User: How does this starting minibinder sit on its target, an ArsR family transcriptional regulator from Haloferacales?

Target: MSNPTTAQSDIGESLGHTLKDPAQSGILSVLIREAGYELNPSRICKQAGLDLETFYENIDELEESGLVQYTYIVGNGPVYEVDRSNLSSAIEALA

Starting design: MSREALEALIVILGEMINFSKRELSKIQQKGRPSGEDRGRARRHKISIVKHKAMKAATERALAAL

Modelled complex:
């Protein structure tokens, strides 16, 4: 059960949490900076300075919040990207 | 918001601005941009203005700590 006010408040709170977590903010920054590349877990970790364990501990939360999404590539696994509309909404909700 | 969160938001906004500038530059380099390309360019210009304003406001909030 949700409405526009509740959904926007939830994603703003999600971004607030992400911003306080160096691993999550690092992942998000890489996805924005490297947009247009196939950003699989190995490539994201290399750019963000994370090991894969830390990446997997954090990526589900980012995806569930709606800030990050993925496309499955058969034989290559998921590639991730930021949802720019949701990120923009989350930033506005923080303000 | 904490100092750490404000600092991270400034970084994120900077990256969003840089992305929009890169996308706008790609469109402006085309010899024959489509109507869709022109719409995308307009949206990127709007995003740049908006995100710059948000970044400046965030920088002021950080400075006020």
């Amino acid at each position: 059960m949700s409405n526009p006010t509740t959904a926007q408040s939830d994603i703003g709170e999600s971004l607030g949490h992400t911003l306080k977590d160096p691993a999550q903010s690092g992942i998000l920054s890489v996805l924005i900076r490297e947009a247009g590349y196939e950003l699989n877990p190995s490539r994201i970790c290399k750019q963000a300075g994370l090991d894969l364990e830390t990446f997997y501990e954090n990526i589900d939360e980012l995806e569930e919040s709606g800030l990050v999404q993925y496309t499955y590539i058969v034989g290559n696994g998921p590639v991730y990207e930021v949802d720019r509309s949701n990120l923009s909404s989350a930033i506005e909700a923080l303000a | 918001m904490s100092r750490e969160a404000l600092e991270a938001l400034i970084v994120i906004l900077g990256e969003m601005i840089n992305f929009s500038k890169r996308e706008l530059s790609k469109i402006q380099q085309k010899g024959r941009p489509s109507g869709e390309d022109r719409g995308r360019a307009r949206r990127h210009k709007i995003s740049i203005v908006k995100h710059k304003a948000m970044k400046a406001a965030t920088e002021r909030a950080l400075a006020a700590l």

Expert: Mostly through its first helix. Binder A5, A8 and L9 rest on target L19, while binder I12, L13 and M16 cover a hydrophobic patch of target L28, I32, L87 and I91. Binder E15, F19 and R22 reach target I32, R33, A35 and R84. From the second helix, K50 forms a salt bridge with target E92, and M54 meets target I91. All structures and binding effects here come from calculation, not experiment.

User: What does F19L in the binder do?

Expert: It is predicted to be beneficial. Leucine keeps the ring's contacts with target A35 and R84 and adds I32, suggesting that a smaller, branched side chain fits better in this pose. This becomes the current lead.

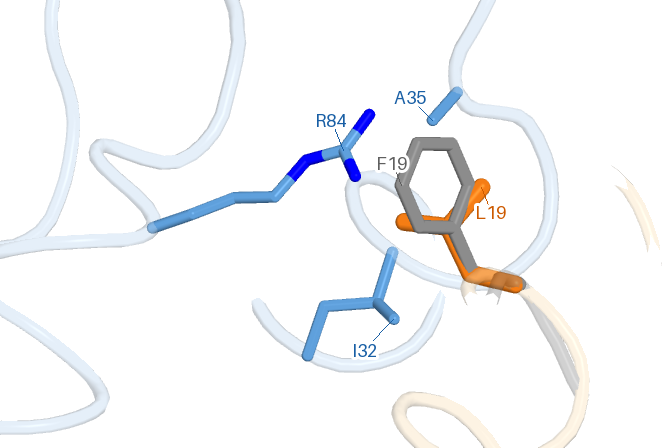
F19L beside target I32, A35 and R84, with the old side chain gray, the new one orange and target residues blue. Only one of the repeated predictions is pictured each time, with dashes for its possible hydrogen bonds; only those that persist from model to model count as bonds in the text.

User: And I12L?

Expert: The calculation strongly disfavors it. Leucine still touches target L28 and I32 but loses S29, and binder A5 leaves target L19. Both side chains are similarly greasy, so shape probably matters here.

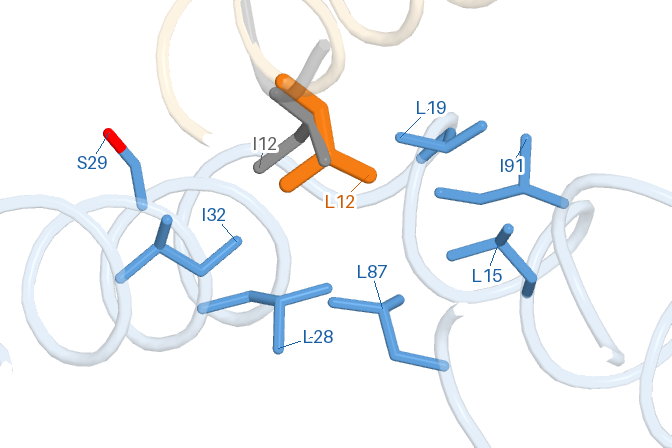
I12L among target L28, S29 and I32.

User: What about L19F with K50R?

Expert: The pair is predicted to be strongly deleterious. Phenylalanine gives up target I32, while arginine preserves the salt bridge to target E92. Reversing the earlier gain plausibly contributes, but neither change is isolated in this step.

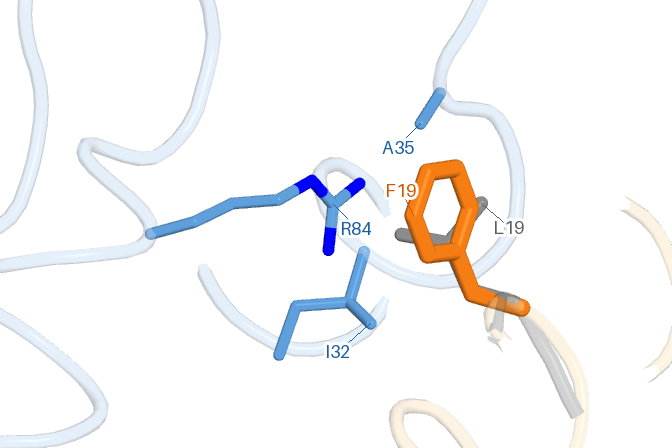
L19F near target I32, A35 and R84.

User: How do L9V, I12N, M16W and M54W fare?

Expert: They are heavily disfavored, and no reliable pose emerges. Asparagine puts a polar group where isoleucine meets target L28 and I32, and the tryptophans may crowd target L87 and I91, though these explanations are only inferences.

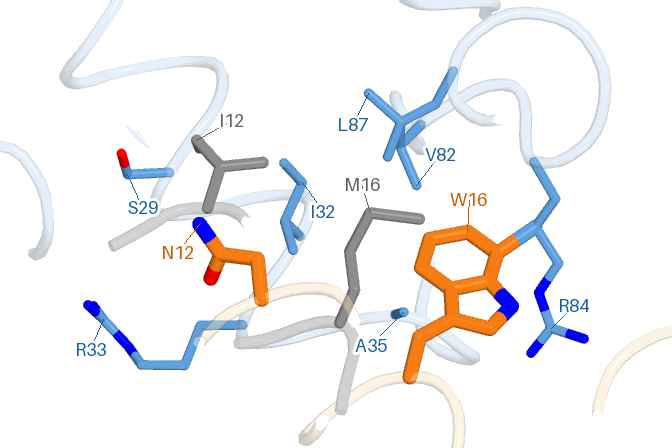
I12N and M16W with target S29, I32 and L87.

User: What about E23L alone?

Expert: It is predicted to be neutral, so the current lead stays. A salt bridge to target R84 gives way to a glancing contact, suggesting that this charge pair is dispensable here.

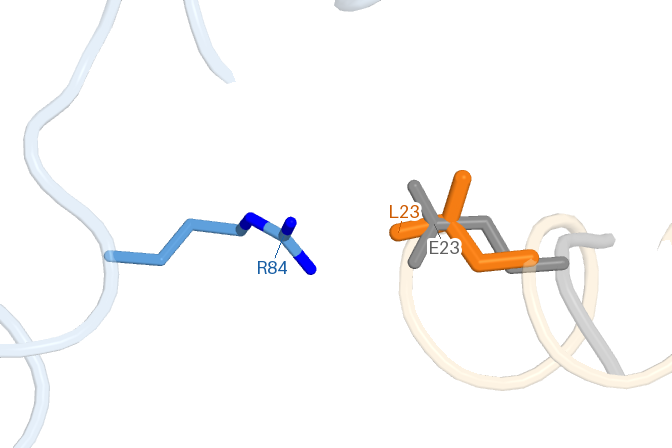
E23L beside target R84.

User: And A8K with M16Q?

Expert: The calculation disfavors them sharply and cannot place the binder with confidence. In the current lead, A8 lies against target L19, and M16 against target I32 and L87. Those nonpolar surfaces probably offer charged or polar groups little in return for shedding water.

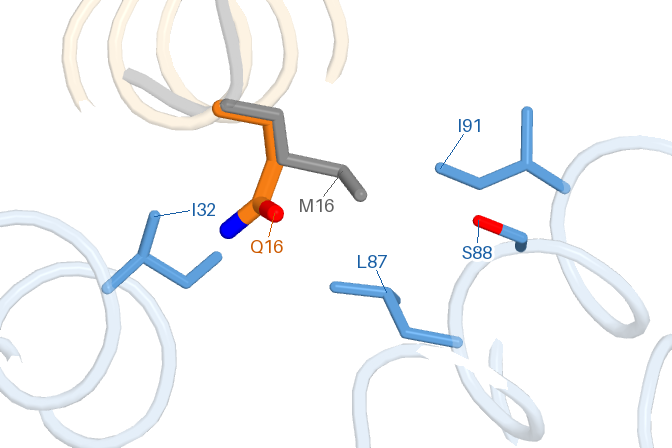
M16Q laid onto the earlier pose, near target I32, L87 and I91.

User: What happens with A5G, L9H, E15D and E23M?

Expert: This step is predicted to be highly deleterious. Glycine only grazes target L19, while histidine touches it and target L94. Aspartate keeps the hydrogen bond to target S29 but loses the salt bridge to R33, perhaps for lack of reach. Methionine trades the bridge to target R84 for packing. The cost may be shared.

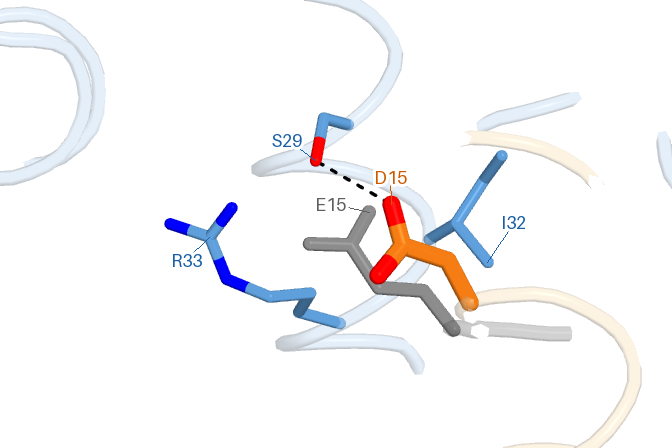
E15D with target S29, I32 and R33.

User: How about A8L and E15K?

Expert: They are strongly disfavored, leaving the pose uncertain. Binder E15 pairs with target R33, so lysine could turn attraction into repulsion. Leucine may also be too bulky where alanine meets target L19.

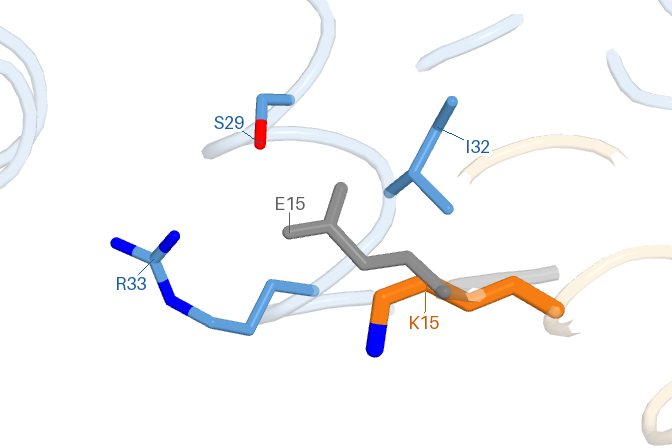
E15K near target S29, I32 and R33.

User: And L13W, M16Y, L19S and K50M?

Expert: The predicted effect is severely deleterious, with no dependable pose. The aromatics might overfill the patch at target I32, L87 and I91, serine removes hydrophobic surface, and methionine cannot form a salt bridge with target E92.

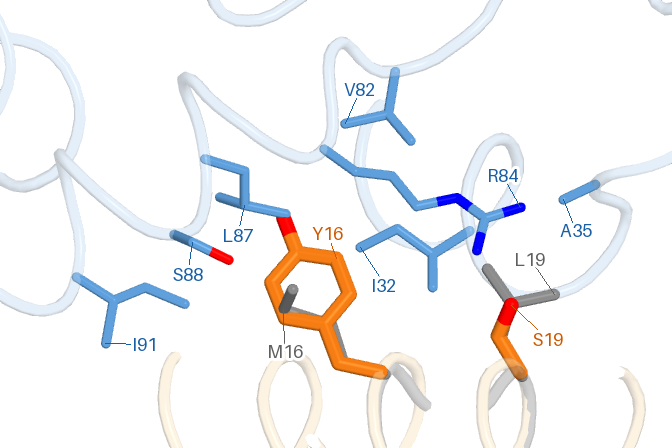
M16Y and L19S laid onto the earlier pose, with target I32, A35, R84 and L87.

User: What do M16L and H51L do?

Expert: Together they are favored, and both enter the current lead. Binder L16 touches target I32 and L87, just as methionine does. Binder H51 only brushes target S88, and L51 has no consistent partner. The contacts don't explain the gain, though leucine's lower flexibility at 16 or its helix preference at 51 might.

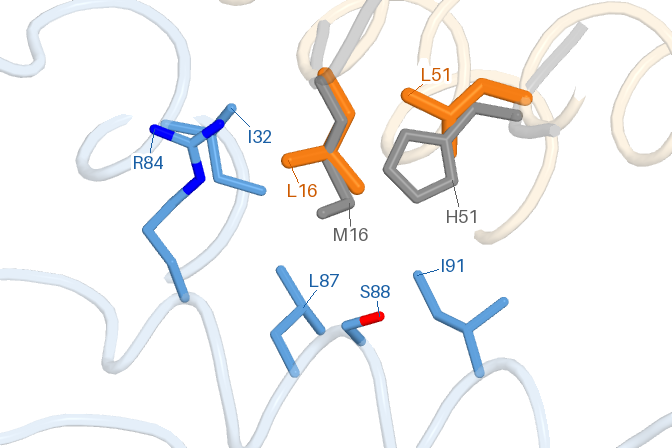
M16L and H51L near target I32, L87 and S88.

User: What about A5R, E15Y, L19V and K50Y?

Expert: The calculation heavily disfavors the set and yields no trustworthy placement. The tyrosines remove the charges that pair with target R33 and E92, a possible cause. Arginine beside target L19, or a shorter valine beside target A35 and R84, could also hurt.

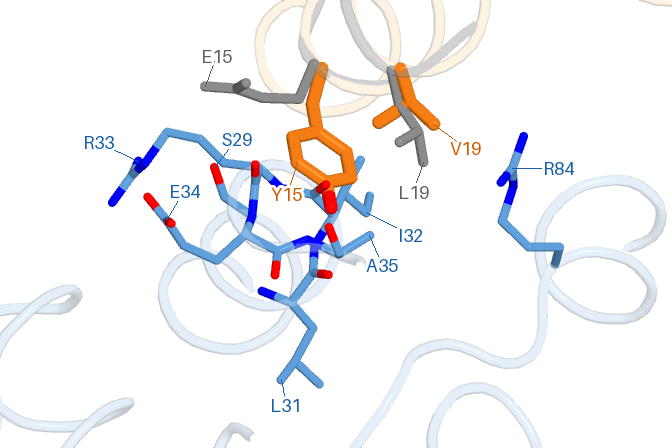
E15Y and L19V laid onto the earlier pose, beside target I32, R33, A35 and R84.

User: And I12L with L19F?

Expert: They are predicted to be strongly deleterious. Binder position 12 keeps target L28 and adds I32, and position 19 keeps target A35 and R84. Binder E23 loses its bridge to R84, but E23L suggests that this costs little, so the contacts leave the drop largely unexplained.

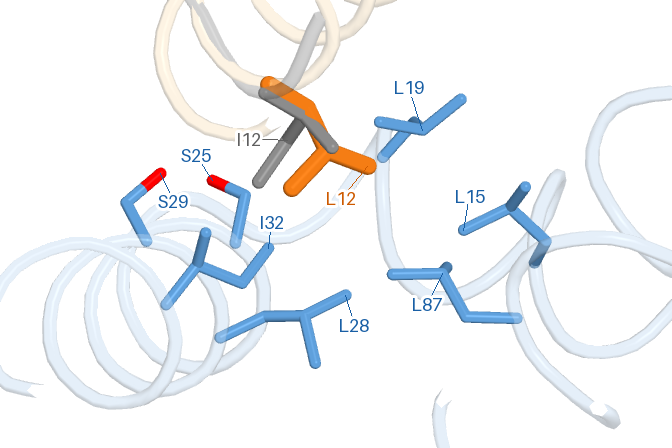
I12L among target S25, L28, S29 and I32.

User: What do V11E and L16V do?

Expert: They are strongly disfavored by the calculation and not carried forward. Glutamate turns a faint contact with target S29 into a hydrogen bond, while binder V16 keeps target I32 but swaps L87 for I91. Valine's shorter reach and weaker helix preference may be responsible, though neither change is isolated.

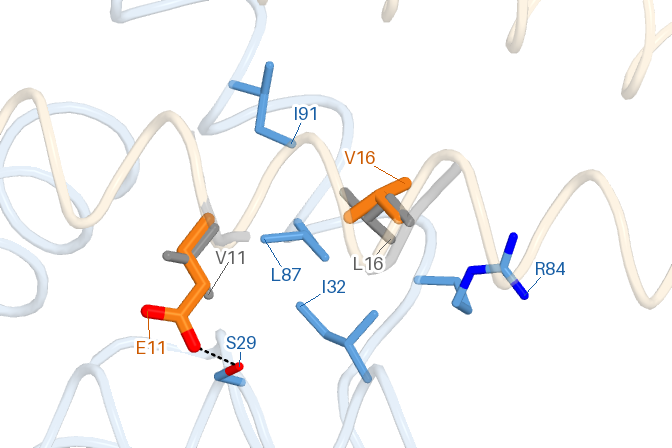
L16V and V11E near target S29, I32, L87 and I91.

User: How do L9A, I12L, L19F and R40Y fare?

Expert: This combination is predicted to be beneficial and becomes the current lead. The pose shifts. Binder L12 now meets target L19, S25 and S29 as well as L28, with a backbone hydrogen bond to S29. Binder F19 leaves target A35 to lie across R84, L87, S88 and I91. Binder Y40 hydrogen-bonds to target S88, where arginine has no lasting contact.

Binder A9 stays on target L19, but binder A5 and A8 leave it, and binder L13 leaves target I91. Binder M1 gains target K20, while binder E4 and A5 gain target P22. Since I12L and L19F are disfavored as a pair, L9A, R40Y or both make the difference, perhaps because alanine lets the helix settle differently.

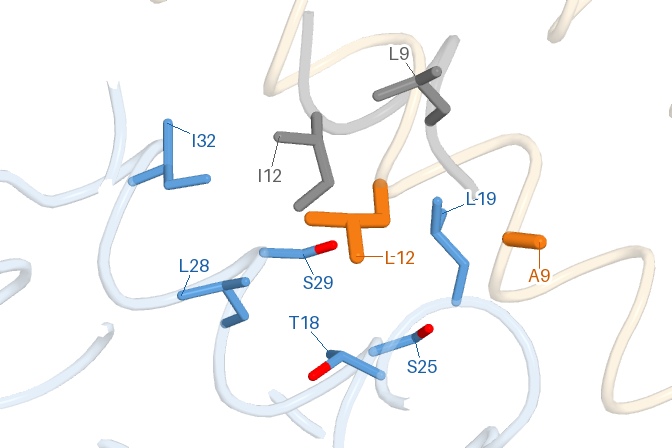
I12L and L9A with target L19, S25, L28 and S29.

User: What about L12A and L16M?

Expert: The pair is predicted to be highly deleterious, and the pose becomes unreliable. Alanine probably leaves a gap against target L19, S25, L28 and S29, while methionine may fit target L15, L87 and I91 less well than leucine.

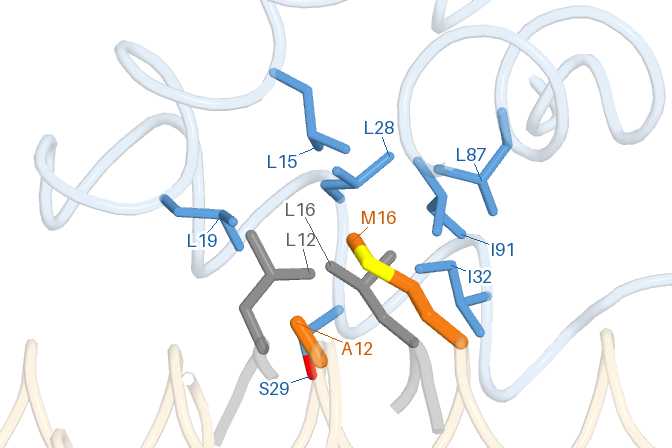
L12A and L16M among target L15, L19, L28, L87 and I91.

User: And F19W with Y40R?

Expert: They are predicted to be neutral, so the current lead stays. Tryptophan keeps phenylalanine's partners and adds target I32. Binder positions 40 and 44 lose target S88, and binder L16 trades target L87 for I32. Gains and losses may cancel.

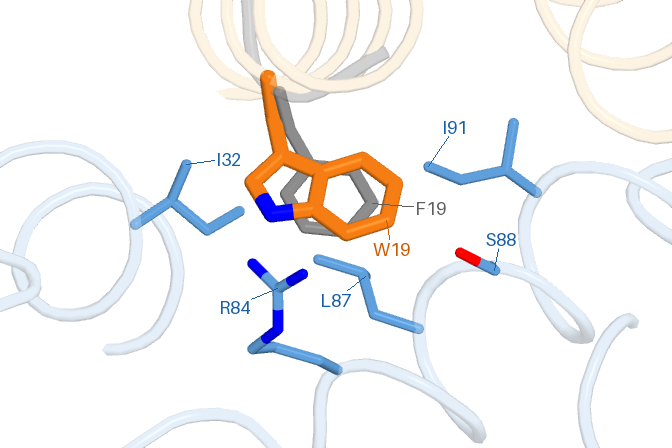
F19W beside target I32, R84, L87, S88 and I91.

User: Which design is best overall, and what does this target want?

Expert: The best carries L9A, I12L, M16L, R40Y and H51L, with F19 restored. It is strongly favored over the start, with a confidently predicted interface.

Final design: MSREALEAAIVLLGELINFSKRELSKIQQKGRPSGEDRGYARRHKISIVKLKAMKAATERALAAL

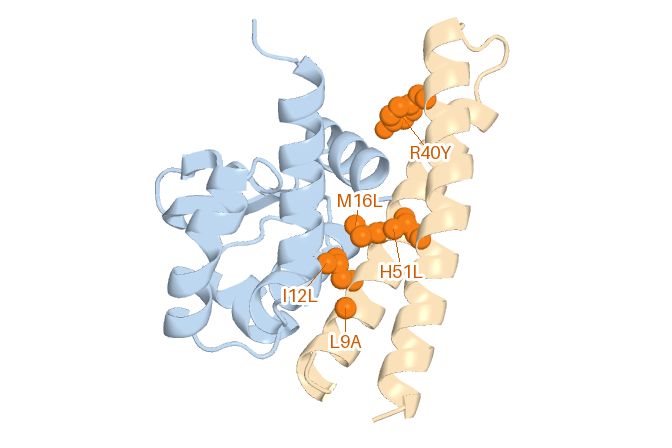
The final complex, with the target pale blue, the binder pale orange and side chains that differ from the start as orange spheres.

The predictions favor a hydrophobic helix face built around binder positions 12, 16 and 19: leucine against target L19 and L28, leucine against target L15, L87 and I91, and an aromatic ring across target R84, L87, S88 and I91. Binder L12 and F19 are favored when they arrive with A9 and Y40, whereas the original pose prefers isoleucine at 12 and leucine at 19.

Around that core, the favored design places binder E15 near target R33, binder R43 against target E92, and hydrogen-bonding Y40 and H44 at target S88. Binder E23 appears replaceable, at least in the original pose. The combined changes argue, less certainly, against polar or undersized residues in the core, bulky aromatics at 16, large side chains at 5 and 8, and a positive charge at 15.